The target is 5-dehydro-2-deoxygluconokinase from Enterobacterales, possibly a single domain of it.

Target sequence: MMSTQNSLDVVTLGEAMAMFVAAQTGDLAEVESFTKRIAGAELNVAIGLARLGLNVGWVSRIGNDSFGRFTLQQLAKEGVNAQRVTVDGRYPTGFQLKSKNTDGTDPSVEYFRKGSAASHLSTADFDRDYFAGARTCT

Starting nanobody, numbered sequentially along its chain: EVQLVESGGGLVQPGGSLRLSCTASGMISSLNFMGWYRQAPGNQRELAATILSSGSTYYADSVKGRFTISRDKNTVYLQMNSLKPEDTAVYYCHLLQMSEDGSSPLYWGQGTQVTVSS

Backbone model:
């Protein structure tokens, strides 16, 4: 039985990161330009399901910073419910660098998320009413 | 160019089973969803089941426990058990590609009739 607060089909929980995709091939130390994208496995699931027409919520912690604002802007653009995203001013939003393939190998990824806001997600971030209103949690 | 080839469907009695399949061909992103929408006469099209390229699944409440979605690379299967008259619909295979440029093209199959009637 869905609650009146949450007409959500799915709720997901995970980390969002700003992802900087190299615009040039080669060693990341030498790359001078990047395209900024949103990243996060569970966030991508939420976005995909929202695009498939489901009412989707996403639970996370983000920093009080430009990457956190970027995350919120992407959620709003995609219609993903962000009511349980906590802005945690003590810790930053994580980010990553992703290299550009030259030879068919997988790109390398460097993560900058140690101590990030989302690294402090815990069972306390599970709001019973929010999750109980959803038809499926991932 | 992406193409979806569907098979399965047909007429069964209540309580029966059917298996649908759908194969995607062409350039397919590593992060994608495949599955089925269904549309009964006079109703809006609804998502029945979908499966992520990593294996995660979603089911509508109306089919949960009776339908099972599975995939082998770019072929997905919908096993439909304990069928009810309410499951009568055209079932449309879908592919949602999650491309890195932020676009998410959505592709549809031609539809497969499933009829559950005594």
């Amino acid at each position: 039985m869905m609650s009146t607060q949450n007409s959500l089909d799915v709720v997901t929980l995970g980390e969002a990161m700003a992802m900087f995709v190299a615009a040039q091939t080669g060693d990341l130390a030498e790359v001078e330009s990047f395209t900024k994208r949103i990243a996060g496995a569970e966030l991508n699931v939420a976005i995909g399901l929202a695009r498939l027409g489901l009412n989707v919520g996403w639970v996370s912690r983000i920093g009080n910073d430009s990457f956190g604002r970027f995350t919120l802007q992407q959620l709003a653009k995609e219609g993903v419910n962000a009511q349980r995203v906590t802005v945690d001013g003590r810790y930053p939003t994580g980010f990553q660098l992703k290299s550009k393939n030259t030879d068919g190998t997988d790109p390398s990824v460097e993560y900058f998320r140690k101590g990030s806001a989302a690294s402090h997600l815990s069972t306390a971030d599970f709001d019973r009413d929010y999750f109980a209103g959803a038809r499926t949690c991932t | 160019e992406v193409q979806l080839v569907e098979s399965g469907g047909g007429l069964v009695q209540p309580g029966g089973s059917l298996r649908l399949s759908c194969t995607a061909s062409g350039m397919i992103s590593s992060l994608n969803f495949m599955g089925w929408y269904r549309q009964a006469p006079g109703n809006q099209r609804e998502l029945a089941a979908t499966i992520l390229s990593s294996g995660s699944t979603y089911y509508a409440d109306s089919v949960k426990g009776r339908f099972t979605i599975s995939r082998d690379k770019n072929t997905v299967y919908l096993q439909m058990n304990s069928l009810k008259p309410e499951d009568t619909a055209v079932y449309y295979c879908h592919l949602l590609q999650m491309s890195e440029d932020g676009s998410s093209p959505l592709y549809w199959g031609q539809g497969t009739q499933v009829t559950v009637s005594s």

All structures and outcomes below are computed predictions, and none has been checked by measurement.

The first candidate makes the swap M98Y in CDR3, where the binder's Met98 rests against Ile47 and Gly48 of a target helix. The swap is expected to hurt badly. The model finds no reliable placement for this binder, so there are no new contacts to explain why. The starting design remains the baseline.

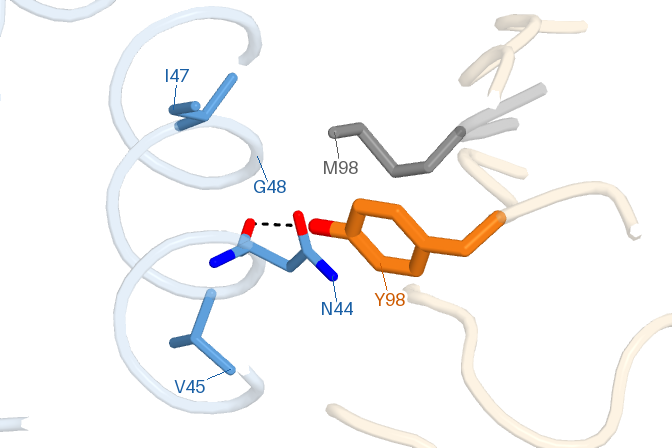
M98Y is shown near target Asn44, Val45, Ile47 and Gly48, with the old side chain in gray, the new one in orange and target residues in blue. Throughout, dashed lines are the polar contacts of just the one model drawn; the text goes by what most predictions agree on, which may be fewer bonds.

The next candidate combines L31V, Y59F, D101N and S104V. In the baseline, Leu31 packs against target Asn44, Ser104 both contacts and hydrogen-bonds to target Arg51, and Tyr59 and Asp101 graze target Thr136 and Arg37, respectively. Together the swaps are expected to hurt. Val31 and Phe59 make no lasting contact, and Asn101 still only grazes Arg37. Val104 lies against Arg51, as the binder's Leu96 now does, but has no hydroxyl to bond with it. The shorter reach at 31 and the lost bond may both contribute.

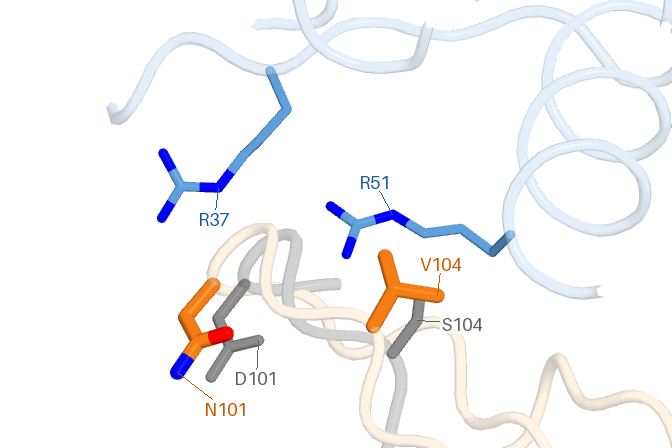
S104V and D101N are shown with target Arg37 and Arg51.

F33E, L52W, M98Q and D101P come next. The binder's Phe33 covers Val45, Gly48, Leu49 and Leu52 on the target helix, with Met98 beside it on Ile47 and Gly48. The binder's own Leu52 brushes target Val45, and Asp101 brushes target Arg37. This set is expected to hurt severely. No dependable pose emerges. Placing a charge and an amide on a largely nonpolar surface is a plausible cause, though the swaps cannot be separated.

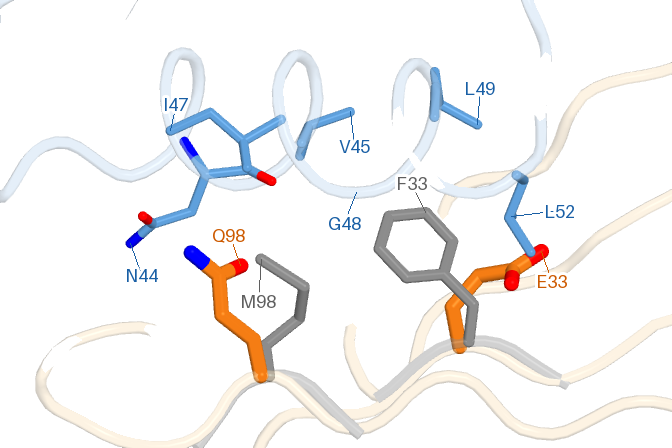
F33E and M98Q are shown with the variant laid onto the earlier design's pose, near target Asn44, Val45, Ile47, Gly48, Leu49 and Leu52.

Another candidate makes only F33I, replacing the CDR1 ring that lies across target Val45, Gly48, Leu49 and Leu52. It is expected to hurt greatly, and the binder can no longer be placed with confidence. Isoleucine is also hydrophobic, so shape probably matters here. Gly48 has no side chain and leaves a shallow hollow, which a broad, flat ring may cover better than a short, branched chain.

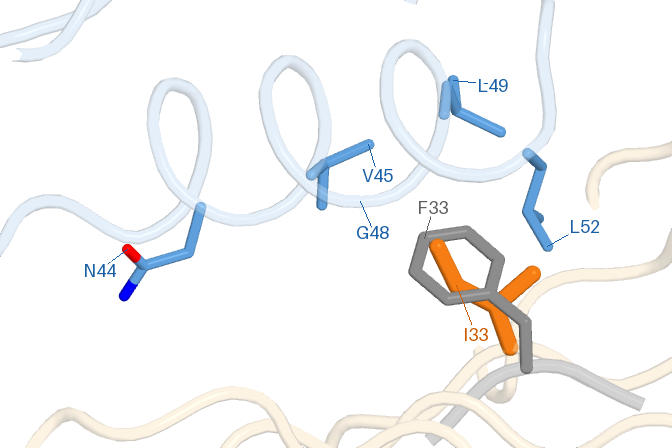
F33I is shown with target Asn44, Val45, Gly48, Leu49 and Leu52.

L96I is then paired with D101G. The binder's Leu96 sits on target Gly48 and Leu52, while Asp101 lies at the edge of target Arg37. The pair is expected to hurt substantially, leaving no trustworthy pose. Branching closer to the backbone may spoil the fit at 96, or glycine may loosen CDR3.

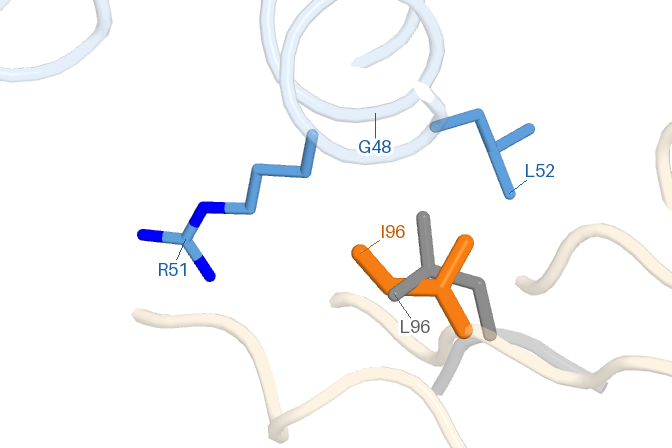
L96I is shown with target Gly48, Arg51 and Leu52.

D101Q alone replaces the aspartate that skims target Arg37 with a longer, neutral amide. It is expected to make little difference. Gln101 skims the same arginine, suggesting that the charge at 101 contributes little in this pose. The baseline is unchanged.

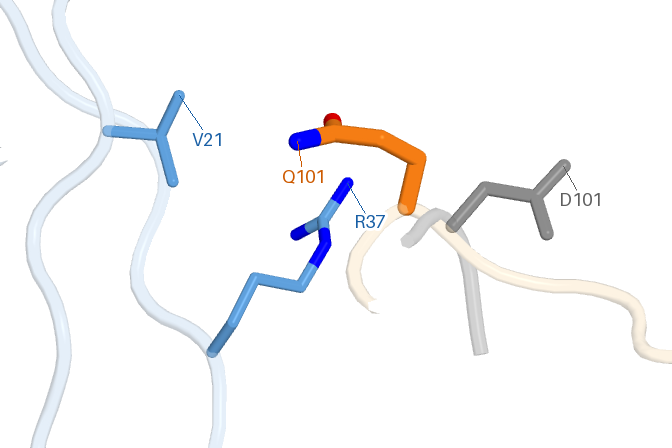
D101Q is shown with target Val21 and Arg37.

The following candidate joins D101Y with S104G, altering the light contact with target Arg37 and the serine bonded to target Arg51. The expected effect is about neutral. Tyr101 reaches target Met19 and Val21, while Gly104 only grazes Arg51, which now bonds to the backbone of the binder's Ser103. The binder's Tyr58 and Glu100 gain packing against target Leu49 and Lys98, respectively, but its Leu31, Phe33 and Met98 lose target Asn44, Val45 and Ile47. Gains and losses appear to cancel, and neither swap is kept.

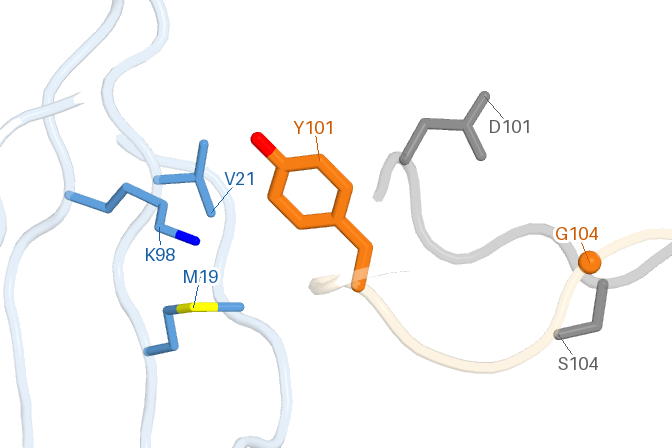
D101Y and S104G are shown with the old binder laid onto the new pose, along with target Met19, Val21 and Lys98.

F33I, T50S, Y59L and G102N are tested together. Phe33 lies on the target helix around Gly48, and the binder's Thr50 meets target Leu52. Tyr59 and Gly102 have only marginal contact with target Thr136 and Arg51, respectively. The combination is expected to hurt heavily, and its pose is unresolved. F33I has a similar effect alone, so little can be learned about the other swaps.

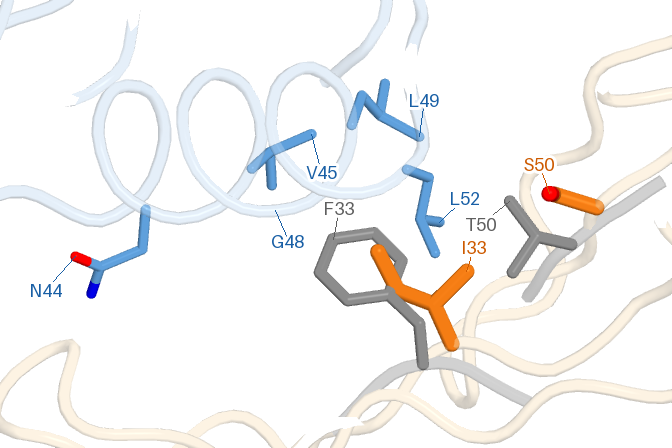
F33I and T50S are shown with target Asn44, Val45, Gly48, Leu49 and Leu52.

The next set is L31N, F33M, L52W and Y58S. The binder's Leu31, Phe33 and Leu52 all meet the target helix, the last only faintly, while its Tyr58 lies against target Val10, Leu54 and Thr136. These swaps are expected to hurt a great deal. The model again cannot settle on a complex. Removing aromatic rings from two nonpolar patches is a likely reason, although the added bulk of Trp52 could also matter.

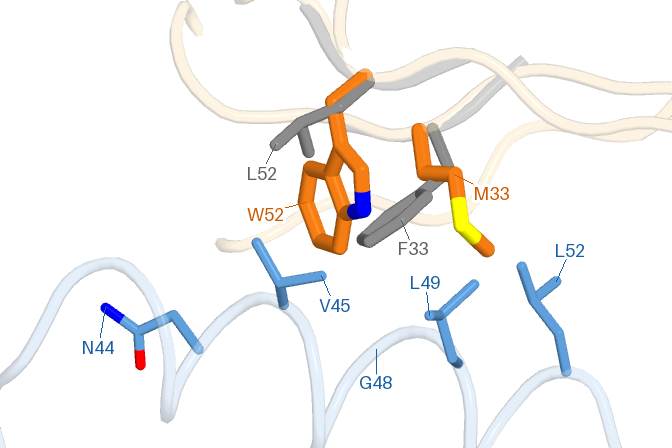
F33M and L52W are shown with the variant laid onto the earlier design's pose, near target Asn44, Val45, Gly48, Leu49 and Leu52.

G102E adds an acidic side chain to CDR3, at a glycine that just reaches target Arg51. This swap is expected to help, and the candidate becomes the baseline. Glu102 makes only a glancing contact with target Arg37, and the binder's Ser104 stops packing against Arg51. These contacts do not explain the gain. A negative charge between two arginines may be favorable, or replacing glycine may steady the loop.

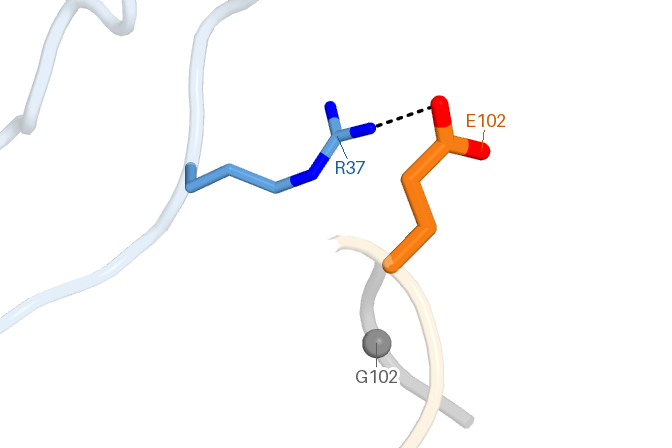
G102E is shown with target Arg37.

D101Q is now applied beside Glu102, where Asp101 still lightly touches target Arg37. No real change is expected. Gln101 has no persistent target contact, so the position again seems peripheral, and the baseline keeps Asp101.

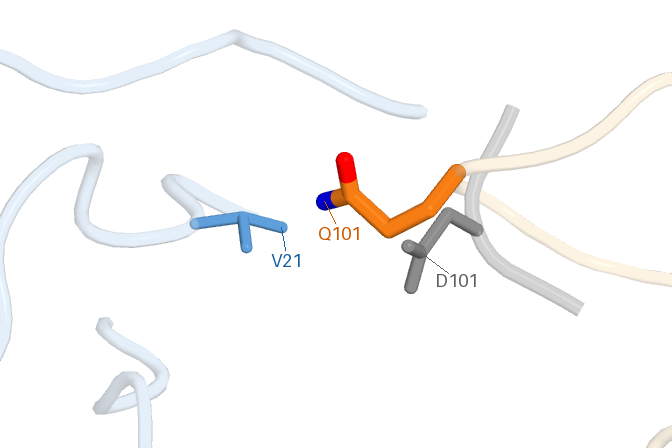
D101Q is shown with target Val21.

The next candidate pairs M98Y with S103E. Met98 packs against target Ile47 and Gly48, whereas Ser103 has no regular contact. The pair is expected to help, and both swaps enter the baseline. Tyr98 keeps the methionine's contacts and extends to target Asn44. The binder's Glu100 now packs against target Ala39 and Asn44 and hydrogen-bonds to the latter, while Glu103 stays clear of the target. Since M98Y alone is expected to hurt the starting design, the ring's value seems to depend on its loop, perhaps because Glu102, Glu103 or both change how CDR3 presents it.

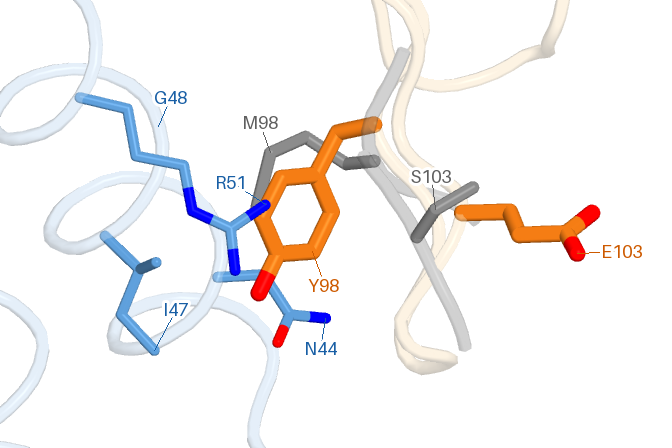
M98Y and S103E are shown with target Asn44, Ile47, Gly48 and Arg51.

Y58T and S104F follow. In this baseline the binder's Tyr58 spans target Val10, Leu49, Leu54, Thr136 and Thr138, and Ser104 hydrogen-bonds to target Arg51. The two swaps are expected to hurt sharply, and no convincing pose remains. Threonine is probably too small to cover the tyrosine's patch. Phenylalanine may also crowd Arg51, so the loss cannot be assigned to either alone.

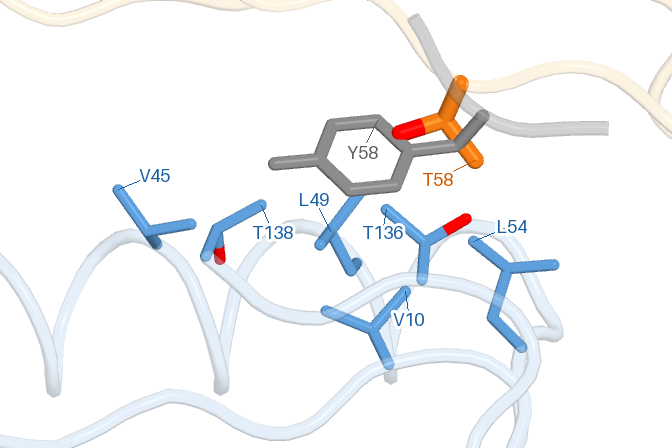
Y58T is shown with target Val10, Val45, Leu49, Leu54, Thr136 and Thr138.

Another candidate carries E100T, D101Q, P105S and L106E. Glu100 contacts target Met19, Ala39 and Asn44, with a hydrogen bond to the last. Asp101 and Leu106 brush target Arg37 and Leu52, respectively, and Pro105 has no stable contact. The set is expected to help, and all four swaps join the baseline.

Thr100 now hydrogen-bonds to target Arg37 through its own backbone, and it packs against target Ile38 and bonds to that residue's backbone. Gln101 bonds to the backbone of target Lys36 and Ile38 and lies against Arg37, Phe70 and Gln74. Ser105 and Glu106 make no lasting contact. The binder's Leu31, Ser56 and Lys64 gain contacts with target Asn44, Val45 and Thr136, respectively. Its Tyr37 and Thr50 stop packing against target Leu52, and Tyr98 stops packing against Asn44. Neutral polar side chains probably suit the exposed backbone of this target strand. D101Q alone is neutral in both earlier backgrounds, so its new role likely depends on the accompanying swaps.

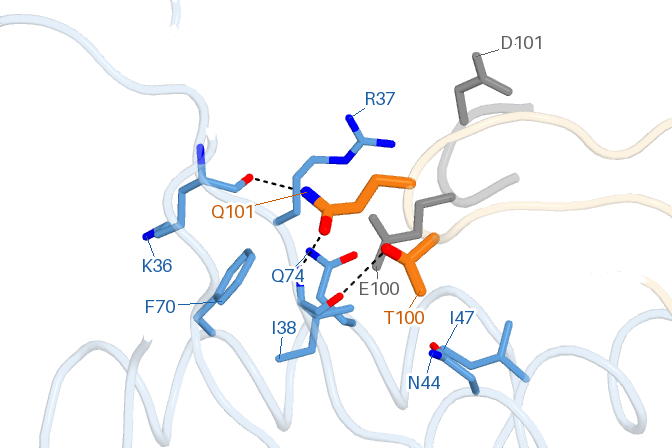
E100T and D101Q are shown with the old binder laid onto the new pose, along with target Lys36, Arg37, Ile38, Asn44, Ile47, Phe70 and Gln74.

L96F is then combined with S99W. Leu96 rests on target Gly48 and Leu52, and the backbone of Ser99 hydrogen-bonds to target Arg51. This candidate is expected to hurt considerably. Phe96 keeps Leu52 but trades Gly48 for Arg51, and Trp99 has no steady hold on the target. The binder's Tyr98 gains a bond to the backbone of target Gly48, but its Leu31 and Ser56 leave target Asn44 and Val45. The binder's Lys64 loses its bond to the backbone of target Arg135 and sits near that residue's like charge. The added bulk may shift the binder on the helix, and neither swap is kept.

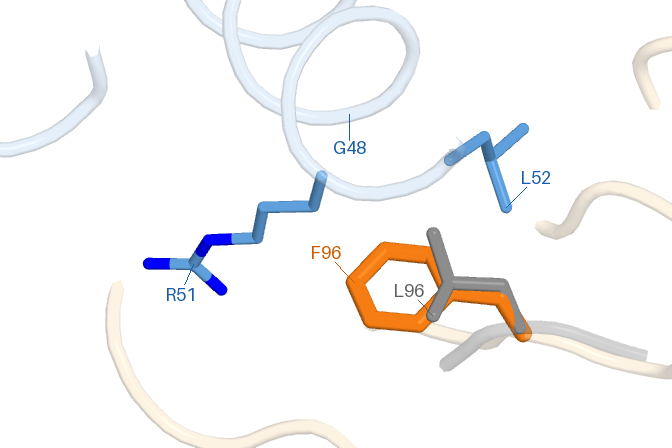
L96F is shown with target Gly48, Arg51 and Leu52.

The best design overall carries M98Y, E100T, D101Q, G102E, S103E, P105S and L106E, all in CDR3. It is predicted to be far better than the start, with a confidently modelled interface in which Glu102 forms a salt bridge with target Arg37.

Final sequence: EVQLVESGGGLVQPGGSLRLSCTASGMISSLNFMGWYRQAPGNQRELAATILSSGSTYYADSVKGRFTISRDKNTVYLQMNSLKPEDTAVYYCHLLQYSTQEESSEYWGQGTQVTVSS

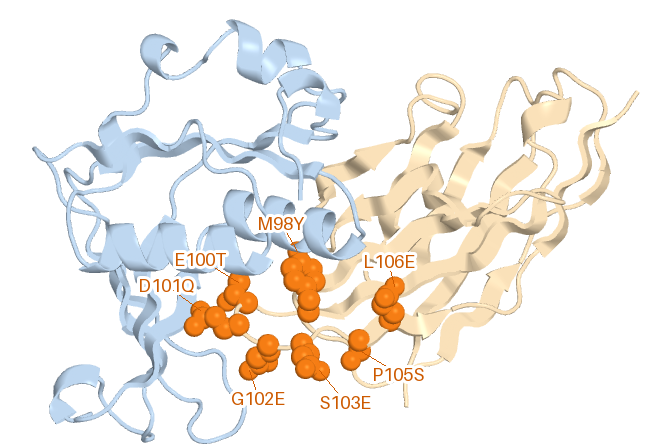
The whole final complex is shown with the target in pale blue, the binder in pale orange and the side chains that differ from the start as orange spheres.

For this target, the predictions favor nonpolar cover of the helix around Gly48, Leu49 and Leu52, supplied by the binder's Phe33 and Leu96. Tyr98 extends that cover to target Ile47 and Arg51, but is favored only with the altered CDR3. Nearby, the binder's Tyr58 and Leu47 meet the patch around target Leu54, and its Asp61 and Lys64 make polar contacts with target Arg135 and Thr136. At the target's Lys36 to Ile38 strand, the predictions favor neutral hydrogen-bonding side chains at binder positions 100 and 101 and an acid at 102, with the CDR3 backbone bonding to target Arg51.

They disfavor replacing Phe33, the clearest single-swap lesson. With less certainty, because these swaps come in groups, they also disfavor shrinking Tyr58, reshaping Leu96 and placing large aromatic side chains at binder positions 52, 99 or 104.